# Designing a nanobody against a Synergistota nucleotidyltransferase

The target is a nucleotidyltransferase from Synergistota bacteria.

Target sequence: MISFDQYEWALERYGEMLDYWKEAEQNRQADRLVLEAAREALVRRFEYLVESAWKTCKRLLIETEGYSGEIGPKTLFRLAGGLGMLDAETWITFWDAHLGTSHDYSEEKSGALLHHAEALEKQASLLLDAMRLKLAAGAGDG

Starting nanobody (VHH): QVQLQESGGGLVQAGGSLRLSCAASGNTSGINHMGWYRQAPGKEREFVAAIVSGGNTFYADSVKGRFTISRDNAKNTVYLQMNSLKPEDTAVYYCASLDNDYWGQGTQVTVSS

Here is the predicted structure of the unmutated complex.
Amino acid sequence: MISFDQYEWALERYGEMLDYWKEAEQNRQADRLVLEAAREALVRRFEYLVESAWKTCKRLLIETEGYSGEIGPKTLFRLAGGLGMLDAETWITFWDAHLGTSHDYSEEKSGALLHHAEALEKQASLLLDAMRLKLAAGAGDG
Amino acid sequence: QVQLQESGGGLVQAGGSLRLSCAASGNTSGINHMGWYRQAPGKEREFVAAIVSGGNTFYADSVKGRFTISRDNAKNTVYLQMNSLKPEDTAVYYCASLDNDYWGQGTQVTVSS
Repeated sequence: MISFDQYEWALERYGEMLDYWKEAEQNRQADRLVLEAAREALVRRFEYLVESAWKTCKRLLIETEGYSGEIGPKTLFRLAGGLGMLDAETWITFWDAHLGTSHDYSEEKSGALLHHAEALEKQASLLLDAMRLKLAAGAGDG
Repeated sequence: QVQLQESGGGLVQAGGSLRLSCAASGNTSGINHMGWYRQAPGKEREFVAAIVSGGNTFYADSVKGRFTISRDNAKNTVYLQMNSLKPEDTAVYYCASLDNDYWGQGTQVTVSS
């Protein structure tokens, strides 16, 4: 009974904010408070999407691989990577970046996280495809 | 803070078997999930097998049915039993902690045709 709806919505909302942020960063006449709000919104959606990826992928692996027990995000990403669903080093980089941003609006810190912004959208879309394939294989034949 | 040491590699004929060991020493209280990876010449390092704290095991498709990962928690040791070996299994095999980024130095496995 795995649904990807919440993950897919998070990905769509992230993509919309990413497009807005990229346009706002190019606009030299934009209000600084608007620019700051756009950066914070994108950072929050980045964080939400990364968390949603970890939780959704974990639930999928529980359902399809039958594991029980406690595993953390880095172990989950390494297992999913080993199974061919994602690039573990890339996702651990996203994970670490999202941990660092909750209280720091410095241009340097938010800029470092947002260096990954386009990569996250691409990789999150690829992960959605990989999870759909994994679920279909587990549901059809053993 | 953690040292991982692989052993058991060597030269074996195709169809043969080897058993690799990975001993963990140091502060092992945070070592819960362990895995094996391998890297052949000219290739990227690839996942082979993993065992998580609940006992569940995970295998790359290329080794399913031929390799078995197991662990002895009393000895802080993880094993990889490799049966029906093929020349394409030739690689340096690495033990790793999946909880963090600790890696062993690797042990060479060479499968002759």

The site is mostly helical, with the target's T75, R78, L79 and G82 beside a loop carrying Y67. The starting binder meets it with H33 in CDR1, framework F47, N56 and F58 in CDR2, and residues 98–101 in CDR3. Numbering is sequential along each chain.

All structures and binding effects here are computed, and none has been tested experimentally.

## Round 1

The substitutions H33→D, S53→K and N56→S are predicted to boost binding, making this design the current lead. Binder D33 gives up histidine's contacts with target E70 and I71 but gains a hydrogen bond to T75, whose hydroxyl suits a carboxylate. In CDR2, K53 only grazes the target, while S56 stays against target Y67 without the former bond to G66. The T75 bond may explain the gain, though no substitution is isolated.

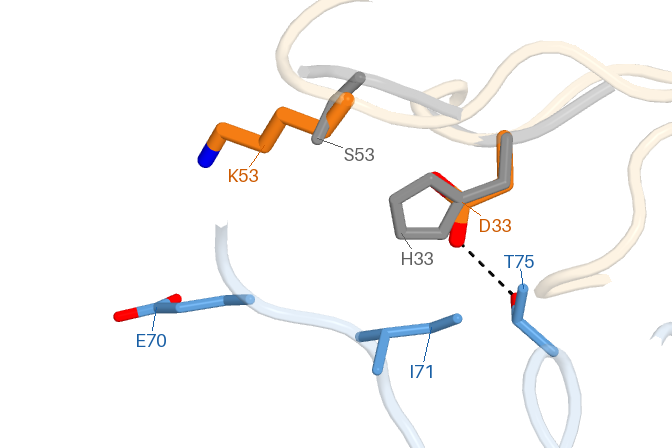
H33→D and S53→K with target E70, I71 and T75; old side chains are gray, new ones orange and target residues blue. These views use one predicted model apiece and draw its polar contacts as dashes; the discussion ignores those that don't recur across predictions.

## Round 2

With L98→F and D101→E in CDR3, the design is predicted to bind worse than the current lead, which stays. Binder F98 still lies against target R78 and L79 but loses leucine's packing on T75. Binder E101 preserves the salt bridge to target R78. Either the lost packing or the longer acid could be responsible.

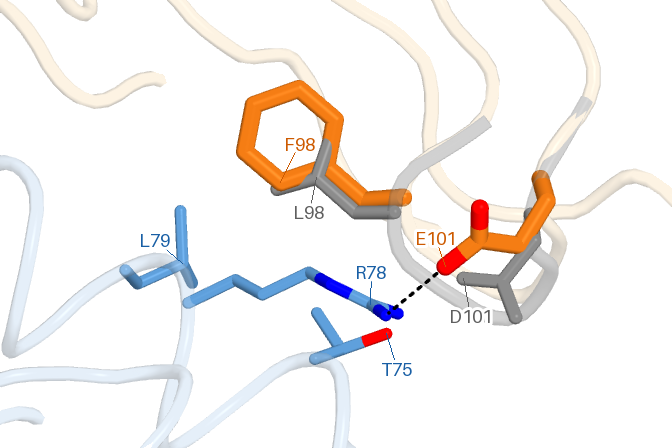
L98→F and D101→E with target T75, R78 and L79.

## Round 3

Pairing F58→L with D99→T is predicted to diminish binding greatly. The smaller binder L58 trades target Y67 for L83, while T99, like the aspartate before it, hardly reaches the target. Binder L98 also slips off target L79. Lost hydrophobic packing, with no new polar contact to compensate, is a plausible cause.

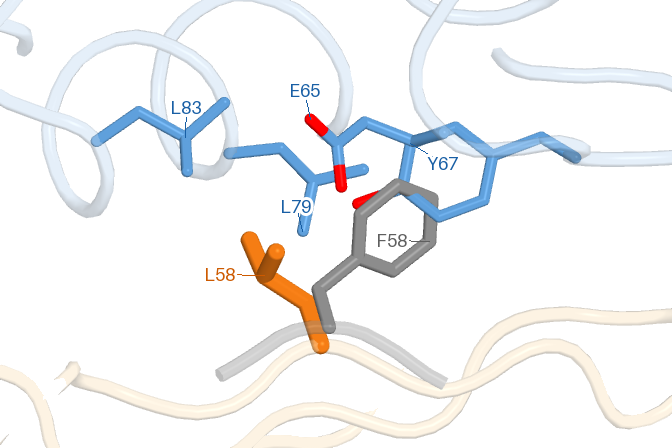
F58→L with target E65, Y67, L79 and L83.

## Round 4

S56→G and N100→D leave predicted binding about the same, and neither is kept. Glycine largely gives up packing on target Y67, and binder residue 100 loses its backbone hydrogen bond to target R78. A new bond from the backbone of binder K53 to target Y67 may offset these losses.

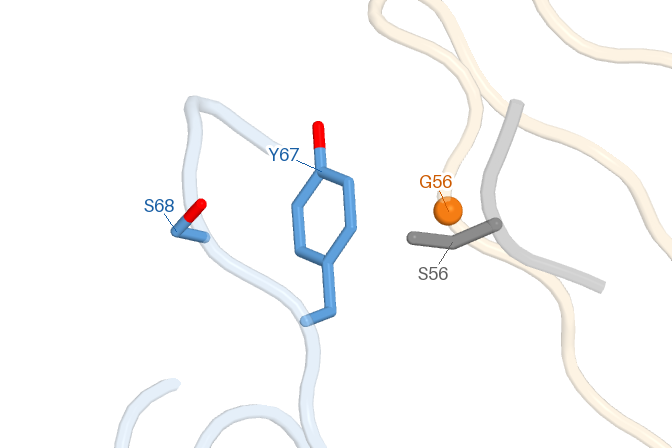
S56→G with target Y67 and S68.

## Round 5

A variant carrying D33→N, A50→K and D99→G is predicted to bind far worse. It cannot be placed reliably on the target, so its contacts are unknown. Chemically, it neutralizes the partner of target T75, puts a long, charged CDR2 side chain near hydrophobic target L79, and makes CDR3 more flexible. Any of these could hurt.

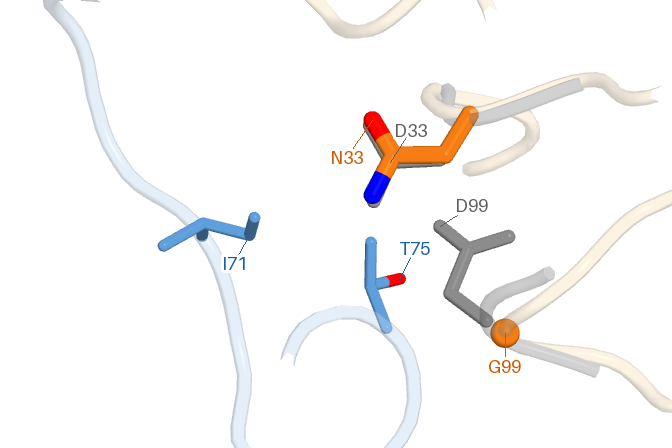
D33→N and D99→G laid onto the earlier design's pose, with target I71 and T75.

## Round 6

A50→W with K53→S is predicted to diminish binding sharply, and no dependable pose emerges. In the current lead, binder A50 just brushes target L79, as binder K53 does target S68. Both this variant and the previous one enlarge residue 50, suggesting that space there is tight.

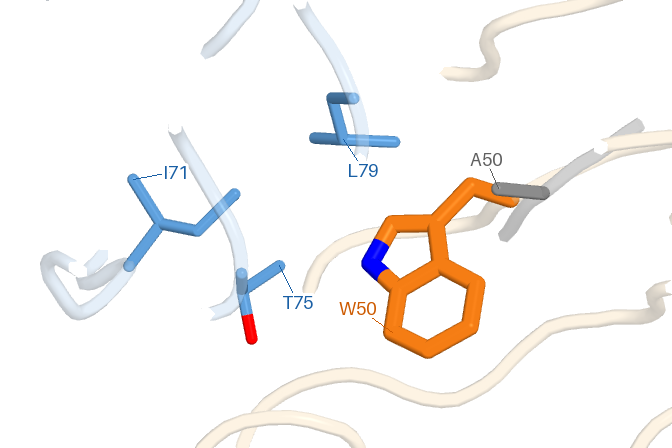
A50→W with target I71, T75 and L79.

## Round 7

Combining F58→L, D99→E and N100→D is predicted to boost binding, and all three enter the current lead. One methylene longer than aspartate, binder E99 reaches target G72 and K74 and hydrogen-bonds to T75 and the backbone of K74 and T75. These residues lie near a helix's start, where exposed amide groups generally welcome a carboxylate.

Binder L58 rests on target L79 and L83, while binder D100 has no lasting contact. Since F58→L and N100→D appeared earlier in variants that brought no gain, E99 is the likeliest contributor.

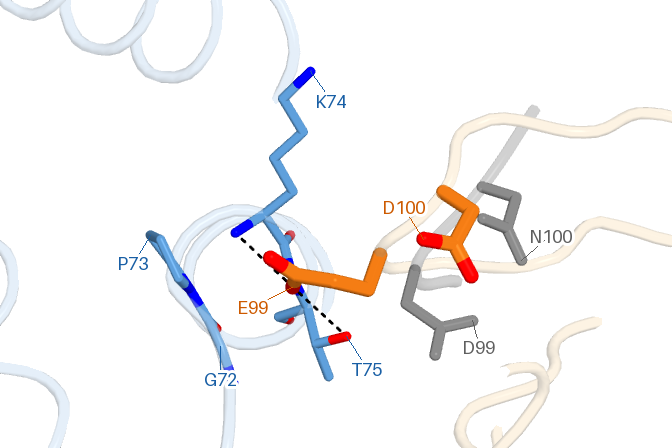
D99→E and N100→D with target G72, P73, K74 and T75.

## Round 8

After S56→D, L98→I and D101→R, the nanobody is predicted to bind much worse. Binder D56 adds a hydrogen bond to target S68's backbone, and binder I98 keeps leucine's contacts. Binder R101 pairs with target E89 but replaces the salt bridge to R78 with neighboring positive charges. That repulsion may outweigh the additions, especially as binder E99 also loses some of its contacts.

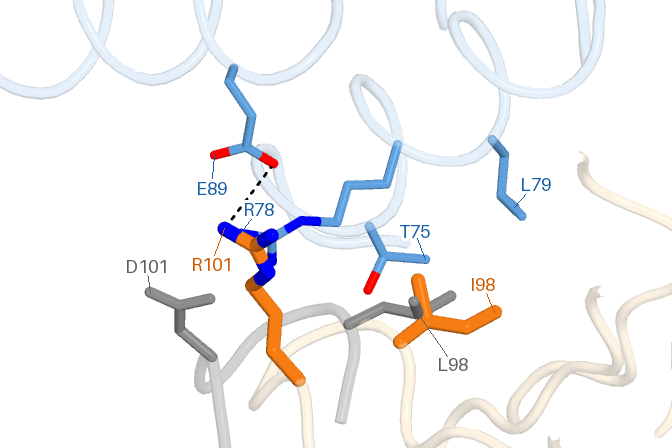
L98→I and D101→R with target T75, R78, L79 and E89.

## Round 9

D33→K and S56→T together are predicted to diminish binding severely. The modeled complex is too uncertain to read. Threonine is a modest change beside target Y67, whereas lysine cannot accept a hydrogen bond from target T75 as aspartate can, so suspicion falls mainly on binder position 33.

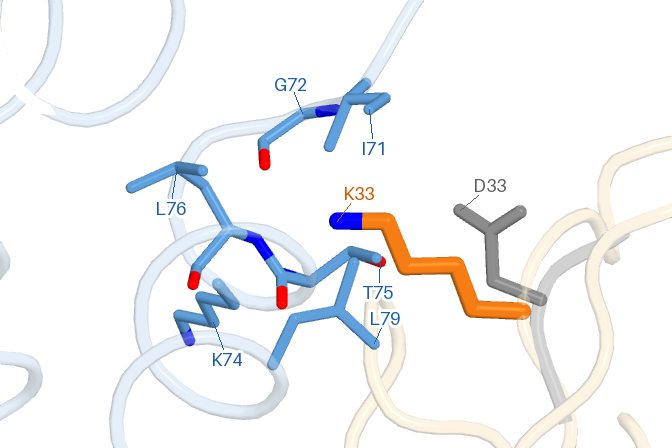
D33→K laid onto the earlier design's pose, with target residues including I71, K74, T75 and L79.

## Round 10

The design with K53→D, S97→Y and L98→Y is predicted to bind worse. Binder D53 remains peripheral, and Y97 finds no stable partner. Binder Y98 covers target T75 and R78 but loses its backbone bond to R78. Its neighbor E99 disengages from target K74, so the bulky tyrosines may be disturbing CDR3.

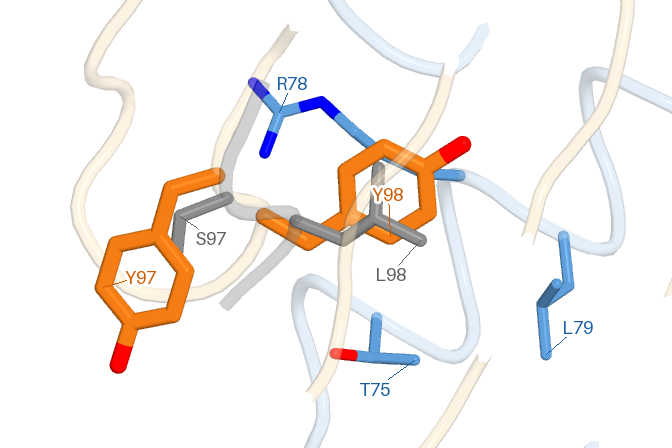
L98→Y and S97→Y with target T75, R78 and L79.

## Round 11

V52→I plus L98→F is predicted to bind better and becomes the current lead. In CDR2, the larger I52 retains target L79 and adds Y67. Binder F98 lies on target T75 and R78 without leucine's backbone bond, and framework W103 now also meets R78. Broader packing probably helps, but F98 also featured in round 2's setback, so its value may depend on accompanying residues.

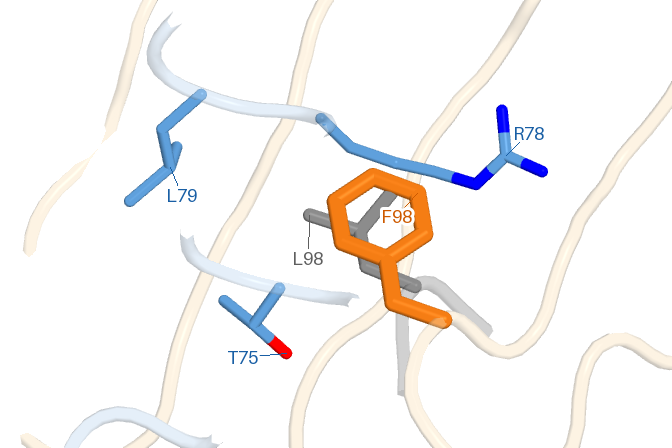
L98→F with target T75, R78 and L79.

## Round 12

Lengthening two acids, D33→E and D101→E, is predicted to diminish binding greatly. Binder E33 touches target T75 but no longer hydrogen-bonds to it. Binder E101 bridges to target K74 as well as R78, yet sits near acidic E89 in addition to D96, and binder W103 loses its packing. Preserving charge does not appear sufficient when the reach changes.

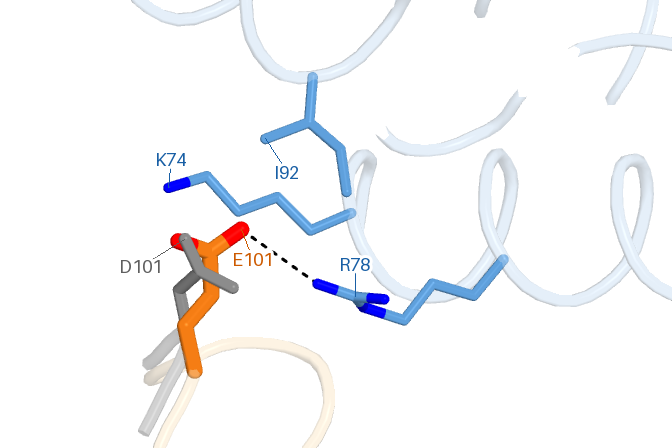
D101→E with target K74, R78 and I92.

## Round 13

With D33→S, A50→N and D101→E, the nanobody is predicted to bind far worse. Its pose shifts, and binder S33 loses the hydrogen bond to target T75. Binder N50 bonds to target Y67, while binder E101 keeps the R78 salt bridge but approaches target E89. The lost T75 bond may be costly, as may the departure of binder I52 from target L79.

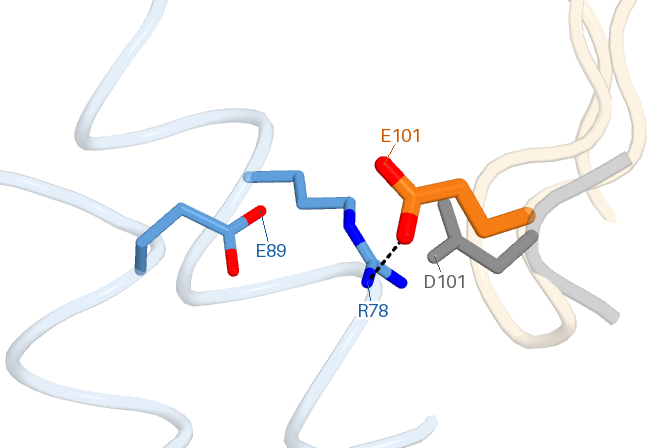
D101→E with target R78 and E89, the old binder laid onto the new pose.

## Round 14

L58→Y and F98→W are predicted to diminish binding sharply. Binder Y58 gains target Y67 but abandons G82 and L83. Binder W98 adds target L79 and a backbone bond to R78, while binder S56 and W103 lose their packing. The larger rings may gain contacts at their neighbors' expense.

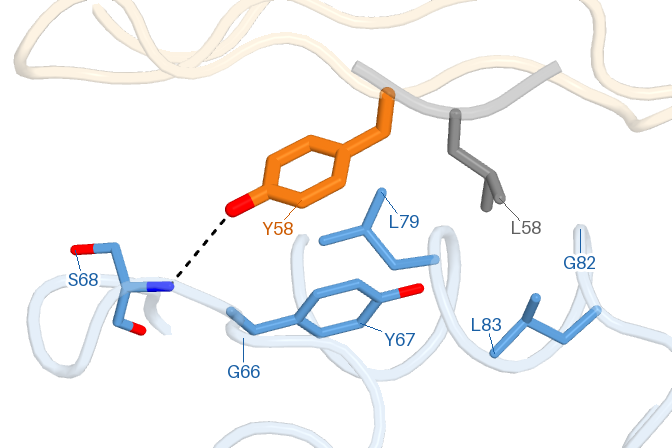
L58→Y with target residues including Y67, L79, G82 and L83.

## Round 15

Restoring three starting residues through L58→F, F98→L and E99→D gives a design predicted to bind much worse. In a shifted pose, binder F58 exchanges target G82 and L83 for E65 and Y67, and binder L98 regains target L79. The shorter binder D99 loses the hydrogen bonds to target K74 and T75, supporting the idea that glutamate's reach matters.

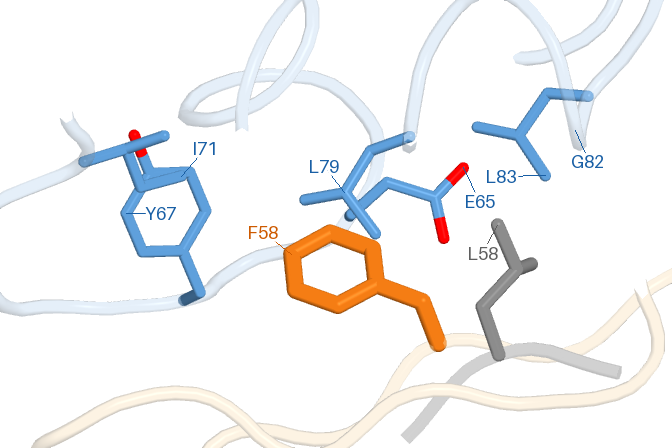
L58→F with target residues including E65, Y67, L79, G82 and L83.

## Round 16

The set D33→S, F98→L and D101→T is predicted to diminish binding severely. No trustworthy pose is available to explain why. The substitutions remove the carboxylate bonded to target T75, the ring over T75 and R78, and the charge paired with R78, so several losses may combine.

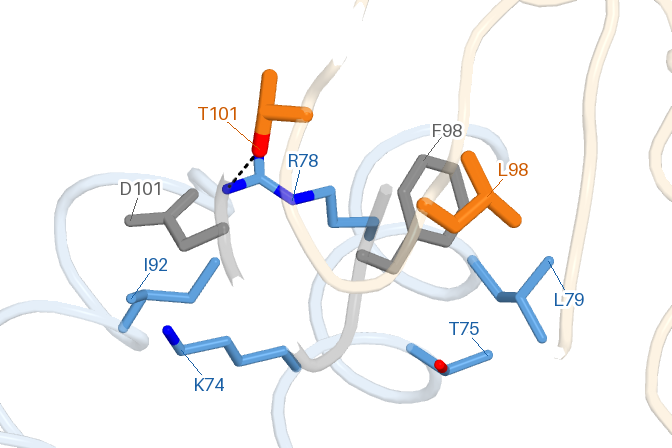
F98→L and D101→T with target K74, T75, R78, L79 and I92.

## The resulting design

The best design comes from round 11 and is predicted to bind far better than the start, with a confidently modeled interface. It carries H33→D, V52→I, S53→K, N56→S, F58→L, L98→F, D99→E and N100→D.

Final sequence: QVQLQESGGGLVQAGGSLRLSCAASGNTSGINDMGWYRQAPGKEREFVAAIIKGGSTLYADSVKGRFTISRDNAKNTVYLQMNSLKPEDTAVYYCASFEDDYWGQGTQVTVSS

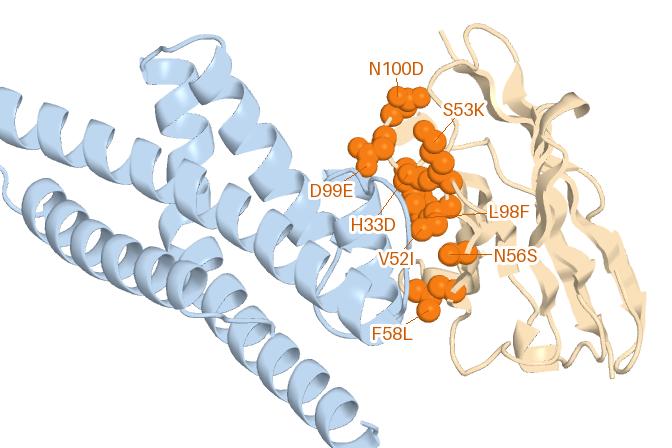
The whole final complex, with the target pale blue, the binder pale orange and side chains that differ from the start as orange spheres.

## What this target wants from a binder

The predictions favor acids of particular lengths: binder D33 for target T75, binder E99 for the helix backbone at target K74 and T75, and binder D101 for target R78. They also favor hydrophobic packing, with binder I52 and L58 around target L79 and binder F98 over target T75 and R78. The framework contributes too: Y37 and W103 meet target R78, R45 pairs with target E89, and F47 covers target G82.

Because substitutions always come in groups, individual preferences remain inferences. The predictions argue against replacing the binder's D33 or D101, even with glutamate, shortening E99, enlarging A50, or combining larger rings at 58 and 98.